Mutating a nanobody against a fungal cupin

The target was a cupin type-2 domain-containing protein from leotiomyceta, a group of fungi. Its binding site consisted mostly of loops, with short pieces of strand and helix, and brought together residues from near both ends of the chain.

Target sequence: MSSSAKPTYGGYNKNAPLPGLEILYKHKLQNTPGKSILGLRVDFPPGGDTPPHSHHGASVSVVVLAGKVFNKMNDEPIEIFETNGSFYESPTCKHKVSANVSDSEPATILATMIMETEKLEKLLENGPFGLVDVEEEYR

Starting nanobody: QVQLQESGGGLVQPGGSLRLSCAASGTISNFWRMGWYRQAPGKERELVASIFFDGNLNYAESVEGRFTISRDNVKNTLYLQMNSLKPEDTAMYYCRDETGGSWGQGTQVTVSS

Co-folded model of the target and the binder:
């Protein structure tokens, strides 16, 4: 009975829990001088929802590790990605929807980010949340 | 999962002050935003004040200039200093860790003459 209708995204829920962020790895790229790669695990609790944001000019490659997520980039349609599903956020991407599909089960994604080493180090001065540039309206 | 415990509520006369505390069982430096909410009888729970990971502060219009949110990362404690209290500030006050959505159990503030 749980799949009788396709889930839909109803808009950003300001009361939803925010996802946890954990840095899993960070390396200076030896074949791309001046750039670093960072792996960020994003843990969505049930009903978790991230406000609209961007990533400070990073290239971001995402894979779903568990569960299902809603995703909207720029003016593209909202899509659902399941485990092993993936997508790419360009350096100028506006990530308009990033949310758990489920109100009862967690979801997890891995976001792999590549950007200038010095900029990355500056953003991390206050921990991993500096990697997410939340749009002013949602601050 | 962070456990939150509010304290510092009580009965106070109009114009008085109270300082609420929210002790966390874990490290609060790993959060997006923490906030104080309140709920008066028969009303919905509303945001009173919040602090973002980068130090940015937000206040409800009804409390701006009278209330001050702050935190102590060494003590893992969030504070709400409430000055110039009014009867309409009477409510149960709750602490919330917005990362993960944890709530405290609340502390009662009653402002009456």
């Amino acid at each position: 009975m749980s799949s009788s209708a396709k889930p839909t995204y109803g808009g950003y829920n300001k009361n939803a829990p925010l996802p946890g962020l954990e840095i899993l790895y960070k390396h200076k790229l030896q074949n791309t001088p001046g750039k670093s790669i960072l792996g960020l695990r994003v843990d969505f609790p049930p009903g978790g929802d991230t406000p609209p944001h961007s990533h400070h000019g990073a290239s971001v490659s995402v894979v779903v590790l568990a569960g299902k997520v809603f995703n909207k980039m720029n003016d593209e349609p909202i899509e659902i990605f399941e485990t092993n599903g993936s997508f790419y956020e360009s350096p100028t991407c506006k990530h308009k929807v990033s949310a758990n599909v489920s109100d009862s089960e967690p979801a997890t994604i891995l976001a792999t980010m590549i950007m200038e080493t010095e900029k990355l180090e500056k953003l991390l001065e206050n921990g991993p949340f500096g990697l997410v540039d939340v749009e002013e309206e949602y601050r | 999962q962070v456990q939150l415990q509010e304290s510092g509520g009580g009965l106070v006369q109009p114009g008085g002050s109270l300082r609420l505390s929210c002790a966390a069982s874990g490290t609060i430096s790993n959060f997006w935003r923490m906030g104080w909410y309140r709920q008066a009888p028969g009303k919905e729970r509303e945001l009173v004040a919040s602090i973002f990971f980068d130090g940015n502060l937000n206040y409800a219009e009804s409390v701006e200039g009278r209330f001050t949110i702050s935190r102590d990362n060494v003590k893992n404690t969030l504070y709400l200093q409430m000055n110039s209290l009014k009867p309409e500030d009477t409510a149960m006050y709750y602490c919330r860790d917005e990362t993960g959505g944890s709530w405290g159990q609340g502390t009662q503030v009653t402002v009456s003459s």

Residues are numbered sequentially along each chain, without an antibody numbering scheme. All structures here were predicted, and every statement about binding rests on a computed assessment of those interfaces rather than on measurement.

In the starting model, the nanobody's CDR1 placed W32 among the target's hydrophobic L18, L21, F129, V132 and V134. In CDR2, F52 lay against target V134 and R139, F53 covered target F129 and G130, and D54 formed a salt bridge with R139. CDR3 made hydrogen bonds to the target backbone at N15 and L18. Each candidate carried one nanobody mutation and was compared with the incumbent, the best design up to that point.

The first candidate carried E98D in CDR3, and its predicted affinity was higher. Like the glutamate, the aspartate made a backbone-to-backbone hydrogen bond with target L18, but it also rested against that leucine. Elsewhere, nanobody N58 reached target R139, while W32 lost a hydrogen bond to the backbone of target P19 and F52 left target V134. The shorter side chain may have let the loop sit more snugly. This candidate became the incumbent.

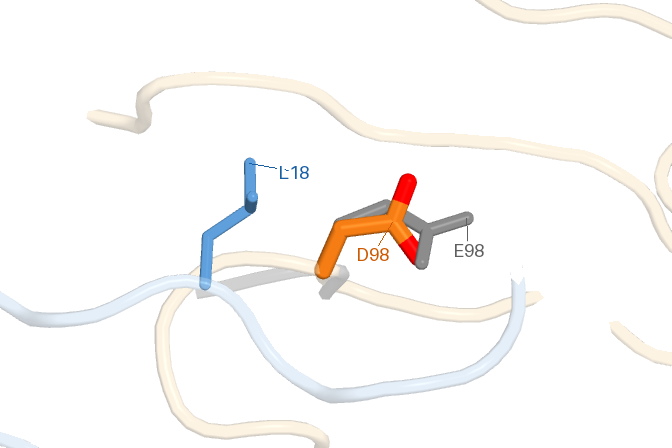
E98D beside target L18, with the old side chain in gray, the new one in orange and target residues in blue. Here and below, any dashes link polar atoms that lie close in one sampled model; the text counts only contacts that most of the models share.

With D98G at the same position, predicted affinity decreased sharply. Glycine kept the backbone bond to target L18 but no longer nestled against it, and nearby G100 lost its own bond to L18. Nanobody N58 also let go of target R139. Glycine allows a backbone great freedom, so a loosened CDR3 was a plausible cause. The aspartate stayed.

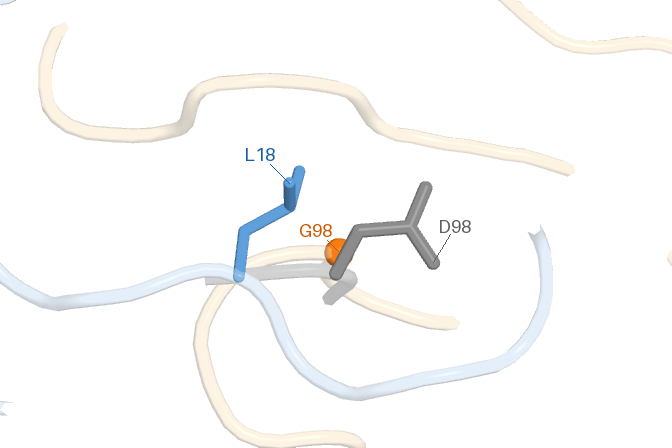
D98G with target L18.

N58L, in CDR2, was computed to be strongly unfavorable. The asparagine had lain against target R139, but the leucine candidate could not be placed on the target reliably. There were therefore no trustworthy new contacts to explain the result, and the mutation was dropped.

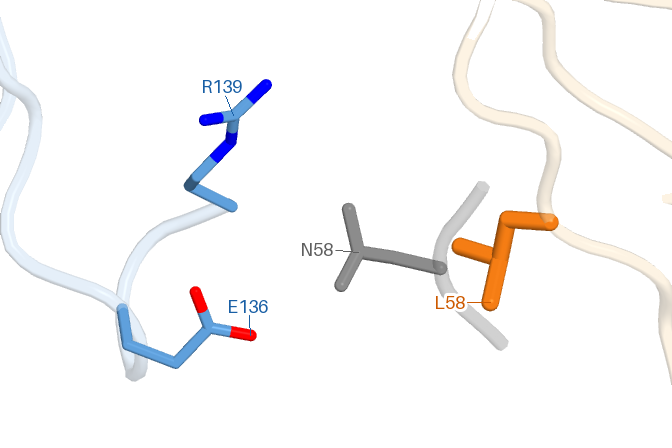
N58L with target E136 and R139.

N30S, in CDR1, left predicted affinity essentially unchanged. Although N30 had met target F129 in the starting model, it made no consistent contact in the incumbent, and serine only grazed F129. Exchanging small polar residues at the rim apparently mattered little, and the incumbent stood.

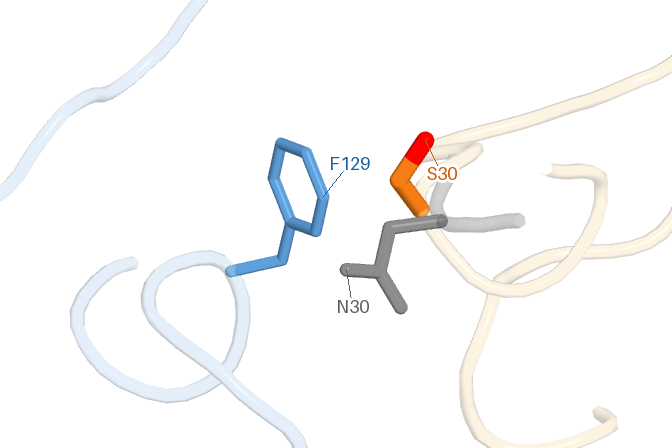
N30S near target F129.

S50F, in CDR2, was computed to be neutral. Serine had just brushed target R139, whereas phenylalanine settled against it. Nanobody N56 also reached R139 and L47 met target K14, while D98 stopped leaning on target L18. The added contact brought no net predicted benefit, so serine remained.

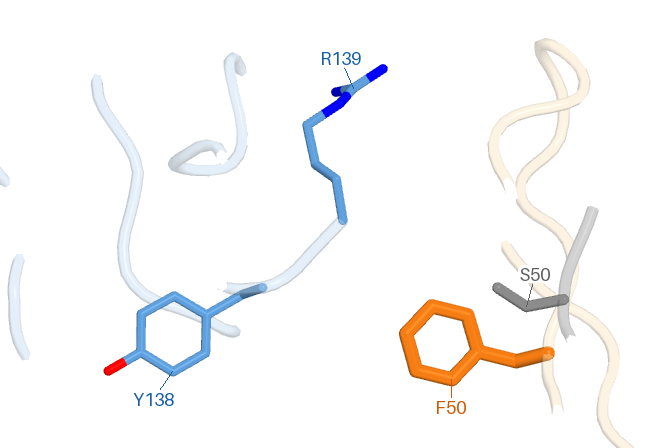
S50F with target Y138 and R139.

Predicted affinity increased with F52W, also in CDR2. In the incumbent, the phenylalanine had contacted only target R139, but tryptophan stretched across target L18, V134 and R139. Nanobody N56 joined in at R139, although D98 kept only its backbone bond to L18. An indole offers a broad face that suits both aliphatic side chains and arginine, and bridging these two ends of the target chain probably explained the gain. E98D+F52W became the incumbent.

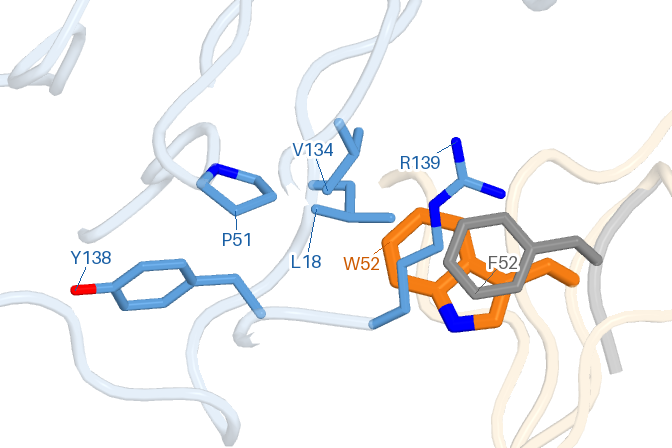
F52W among target L18, P51, V134, Y138 and R139.

Next door, F53M gave a much lower predicted affinity. The phenylalanine ring had covered target N126, F129 and G130, while methionine held only F129. Nanobody W52 and D54 picked up contact with F129, and W52 lost target L18. A flat ring can lie close over the backbone that a glycine leaves exposed, and the flexible methionine was probably a poor substitute. Phenylalanine was retained.

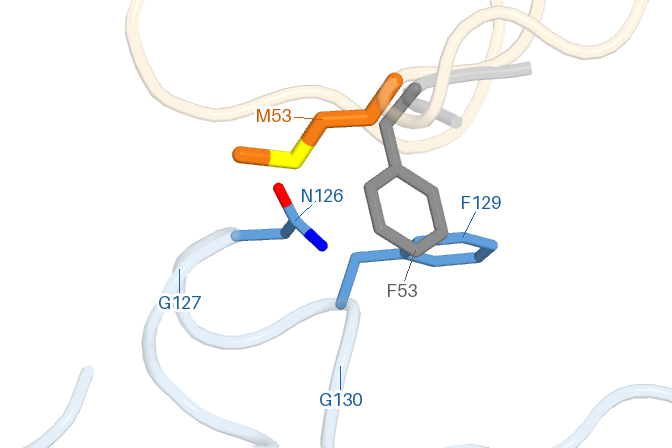
F53M with target N126, G127, F129 and G130.

D98G came up again, now alongside W52, and was computed to be highly unfavorable. The backbone bond from position 98 to target L18 survived, but the one from G100 disappeared as before. W52 also lost L18, and framework residue Y37 lost target N15. The repeated pattern suggested that the side chain at 98 helped hold CDR3 in shape, and the mutation was discarded.

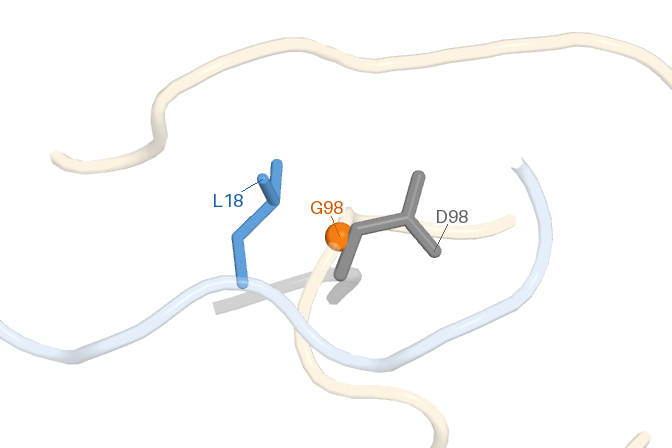
D98G beside target L18, in the design carrying W52.

For D54E, in CDR2, predicted affinity was lower. Both acids formed the salt bridge with target R139, so the contacts did not account for the difference. Glutamate's extra flexibility may have made the same pairing more costly. D54 stayed.

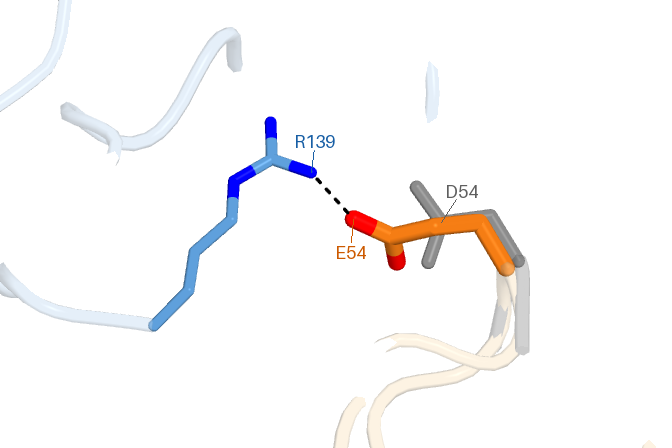
D54E facing target R139.

N58Y made no appreciable difference to predicted affinity. In this incumbent, the asparagine lay against target R139 and hydrogen-bonded to its backbone. Tyrosine gave up both interactions and met target K14 instead, as did nanobody L47. One set of contacts seemed to compensate for the other, so the earlier leucine result could not be blamed simply on losing asparagine or adding bulk. The incumbent kept N58.

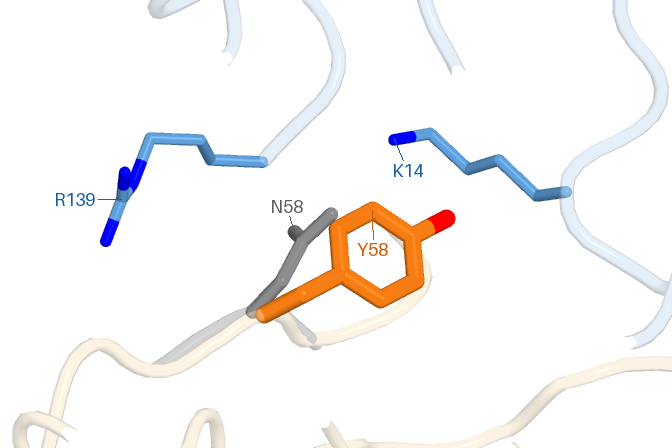
N58Y with target K14 and R139.

The reversion D98E decreased predicted affinity. The backbone bond to target L18 was unchanged, but nanobody Y37, W52 and N56 lost their respective contacts with target N15, L18 and R139. Aspartate had thus outperformed glutamate with either aromatic at 52. Since the charge was the same, side-chain length and its effect on how the nanobody sat seemed the likelier reason, and D98 was kept.

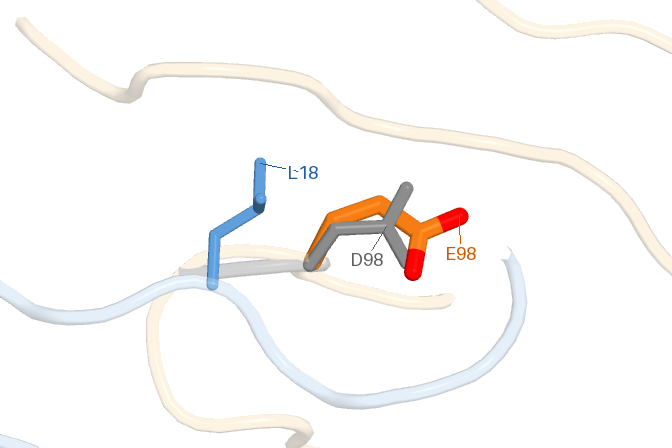
D98E next to target L18.

With F53Y, predicted affinity held about level. Tyrosine covered target N126, F129 and G130 just as phenylalanine had, and added a hydrogen bond to the G130 backbone. Nanobody D98 regained close contact with target L18, while W52 lost L18 and N56 lost target R139. Set beside the methionine result, this pointed to the aromatic ring as the important feature. The incumbent was unchanged.

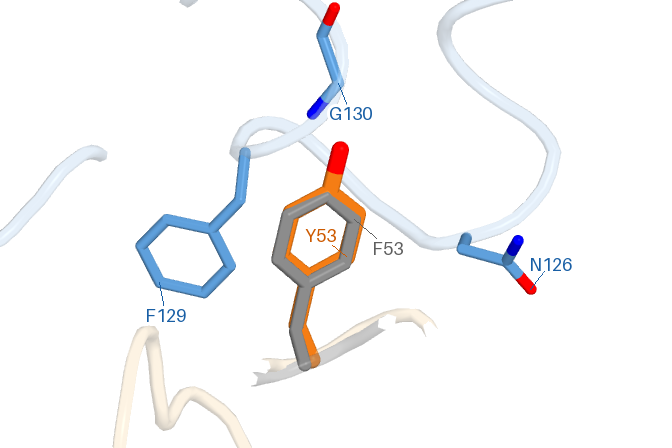
F53Y over target N126, F129 and G130.

W32A, in CDR1, was computed to be unfavorable. Tryptophan had filled a hydrophobic patch formed by target L18, P19, L21, F129 and V132, of which alanine reached only F129. Nanobody Y37 and N56 also lost their holds on target N15 and R139. A methyl group presumably left too much of that greasy surface uncovered, and W32 remained.

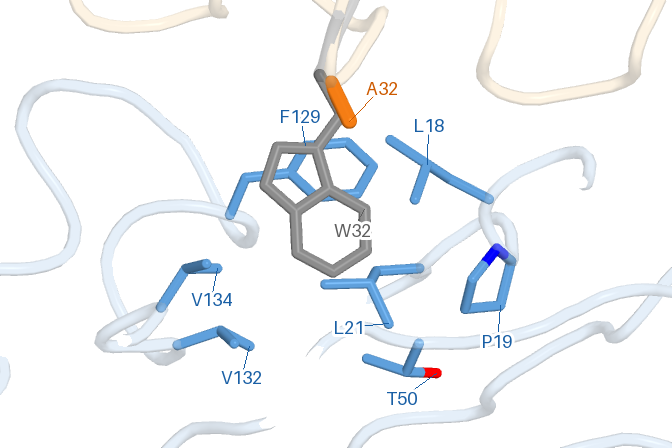
W32A among target L18, P19, L21, T50, F129, V132 and V134.

Predicted affinity decreased steeply with R33S, at the adjacent CDR1 position. Arginine had lain along target L18 and donated a hydrogen bond to the backbone of target K14, whereas serine made no lasting contact. Nanobody Y37 lost target N15, and W52 lost L18. Arginine combines a long aliphatic stem with a polar tip, and serine was probably too short to fill either role. R33 was kept.

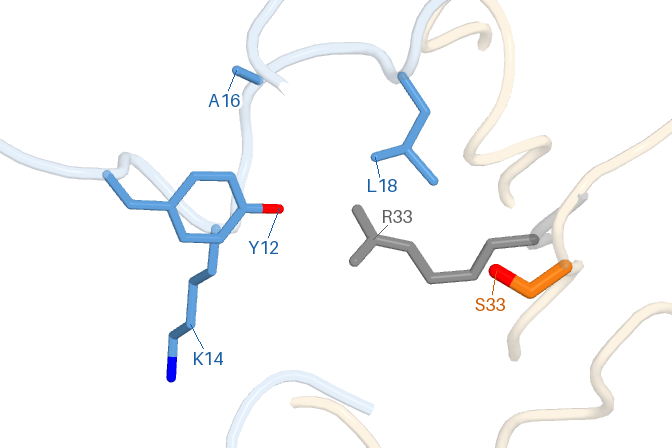
R33S with target Y12, K14, A16 and L18.

G100V, in CDR3, had a far lower predicted affinity. Glycine had made a backbone-to-backbone hydrogen bond with target L18, but valine lost it and merely skimmed target P17, L18 and P45. Nanobody D98 moved against L18, while W52 lost L18 and N56 lost target R139. The branched side chain may have blocked the close approach or the backbone shape that the bond required. Glycine stayed.

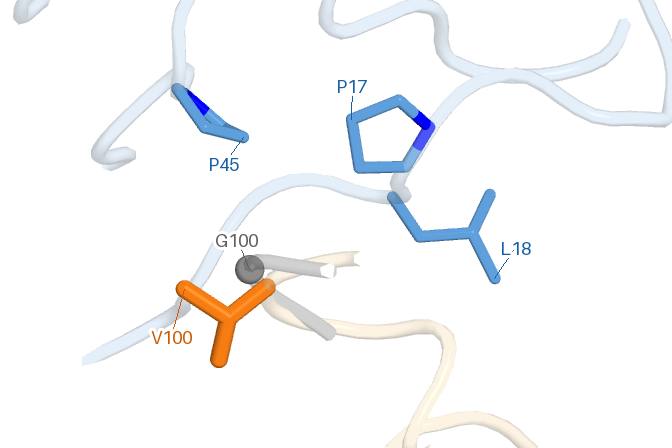
G100V with target P17, L18 and P45.

The best design overall was E98D+F52W. Its predicted affinity was much higher than that of the starting nanobody, although its interface was modelled with only moderate confidence.

Final nanobody: QVQLQESGGGLVQPGGSLRLSCAASGTISNFWRMGWYRQAPGKERELVASIWFDGNLNYAESVEGRFTISRDNVKNTLYLQMNSLKPEDTAMYYCRDDTGGSWGQGTQVTVSS

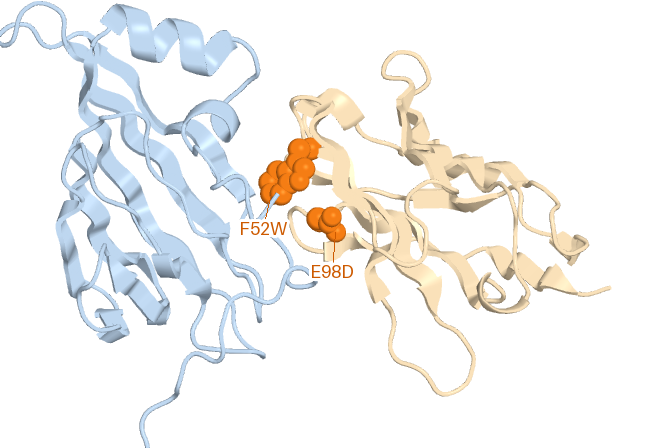
The final complex, with the target in pale blue, the nanobody in pale orange and the side chains that differ from the start as orange spheres.

The predictions favored a binder that gripped the target's loop around L18 by both backbone and side chain. That meant a long arginine at nanobody position 33, the short aspartate at 98 and glycine at 100, with R96 and Y37 meeting target N15, though those two were never varied. They also favored large aromatics: tryptophan at 32 for the hydrophobic patch, tryptophan at 52 to span target L18, V134 and R139, and phenylalanine or tyrosine at 53 over target F129 and G130. Opposite target R139, aspartate was preferred at 54, and either asparagine or tyrosine served at 58.

The models argued against truncating W32 or R33, lengthening either aspartate, or placing glycine at 98, valine at 100, methionine at 53 or, with a less certain structure, leucine at 58. Extra bulk at 50 and an extra hydrogen bond at 53 earned nothing in predicted affinity. What the predictions favored most consistently was a close backbone pairing with target L18, supported by well-fitted aromatic side chains.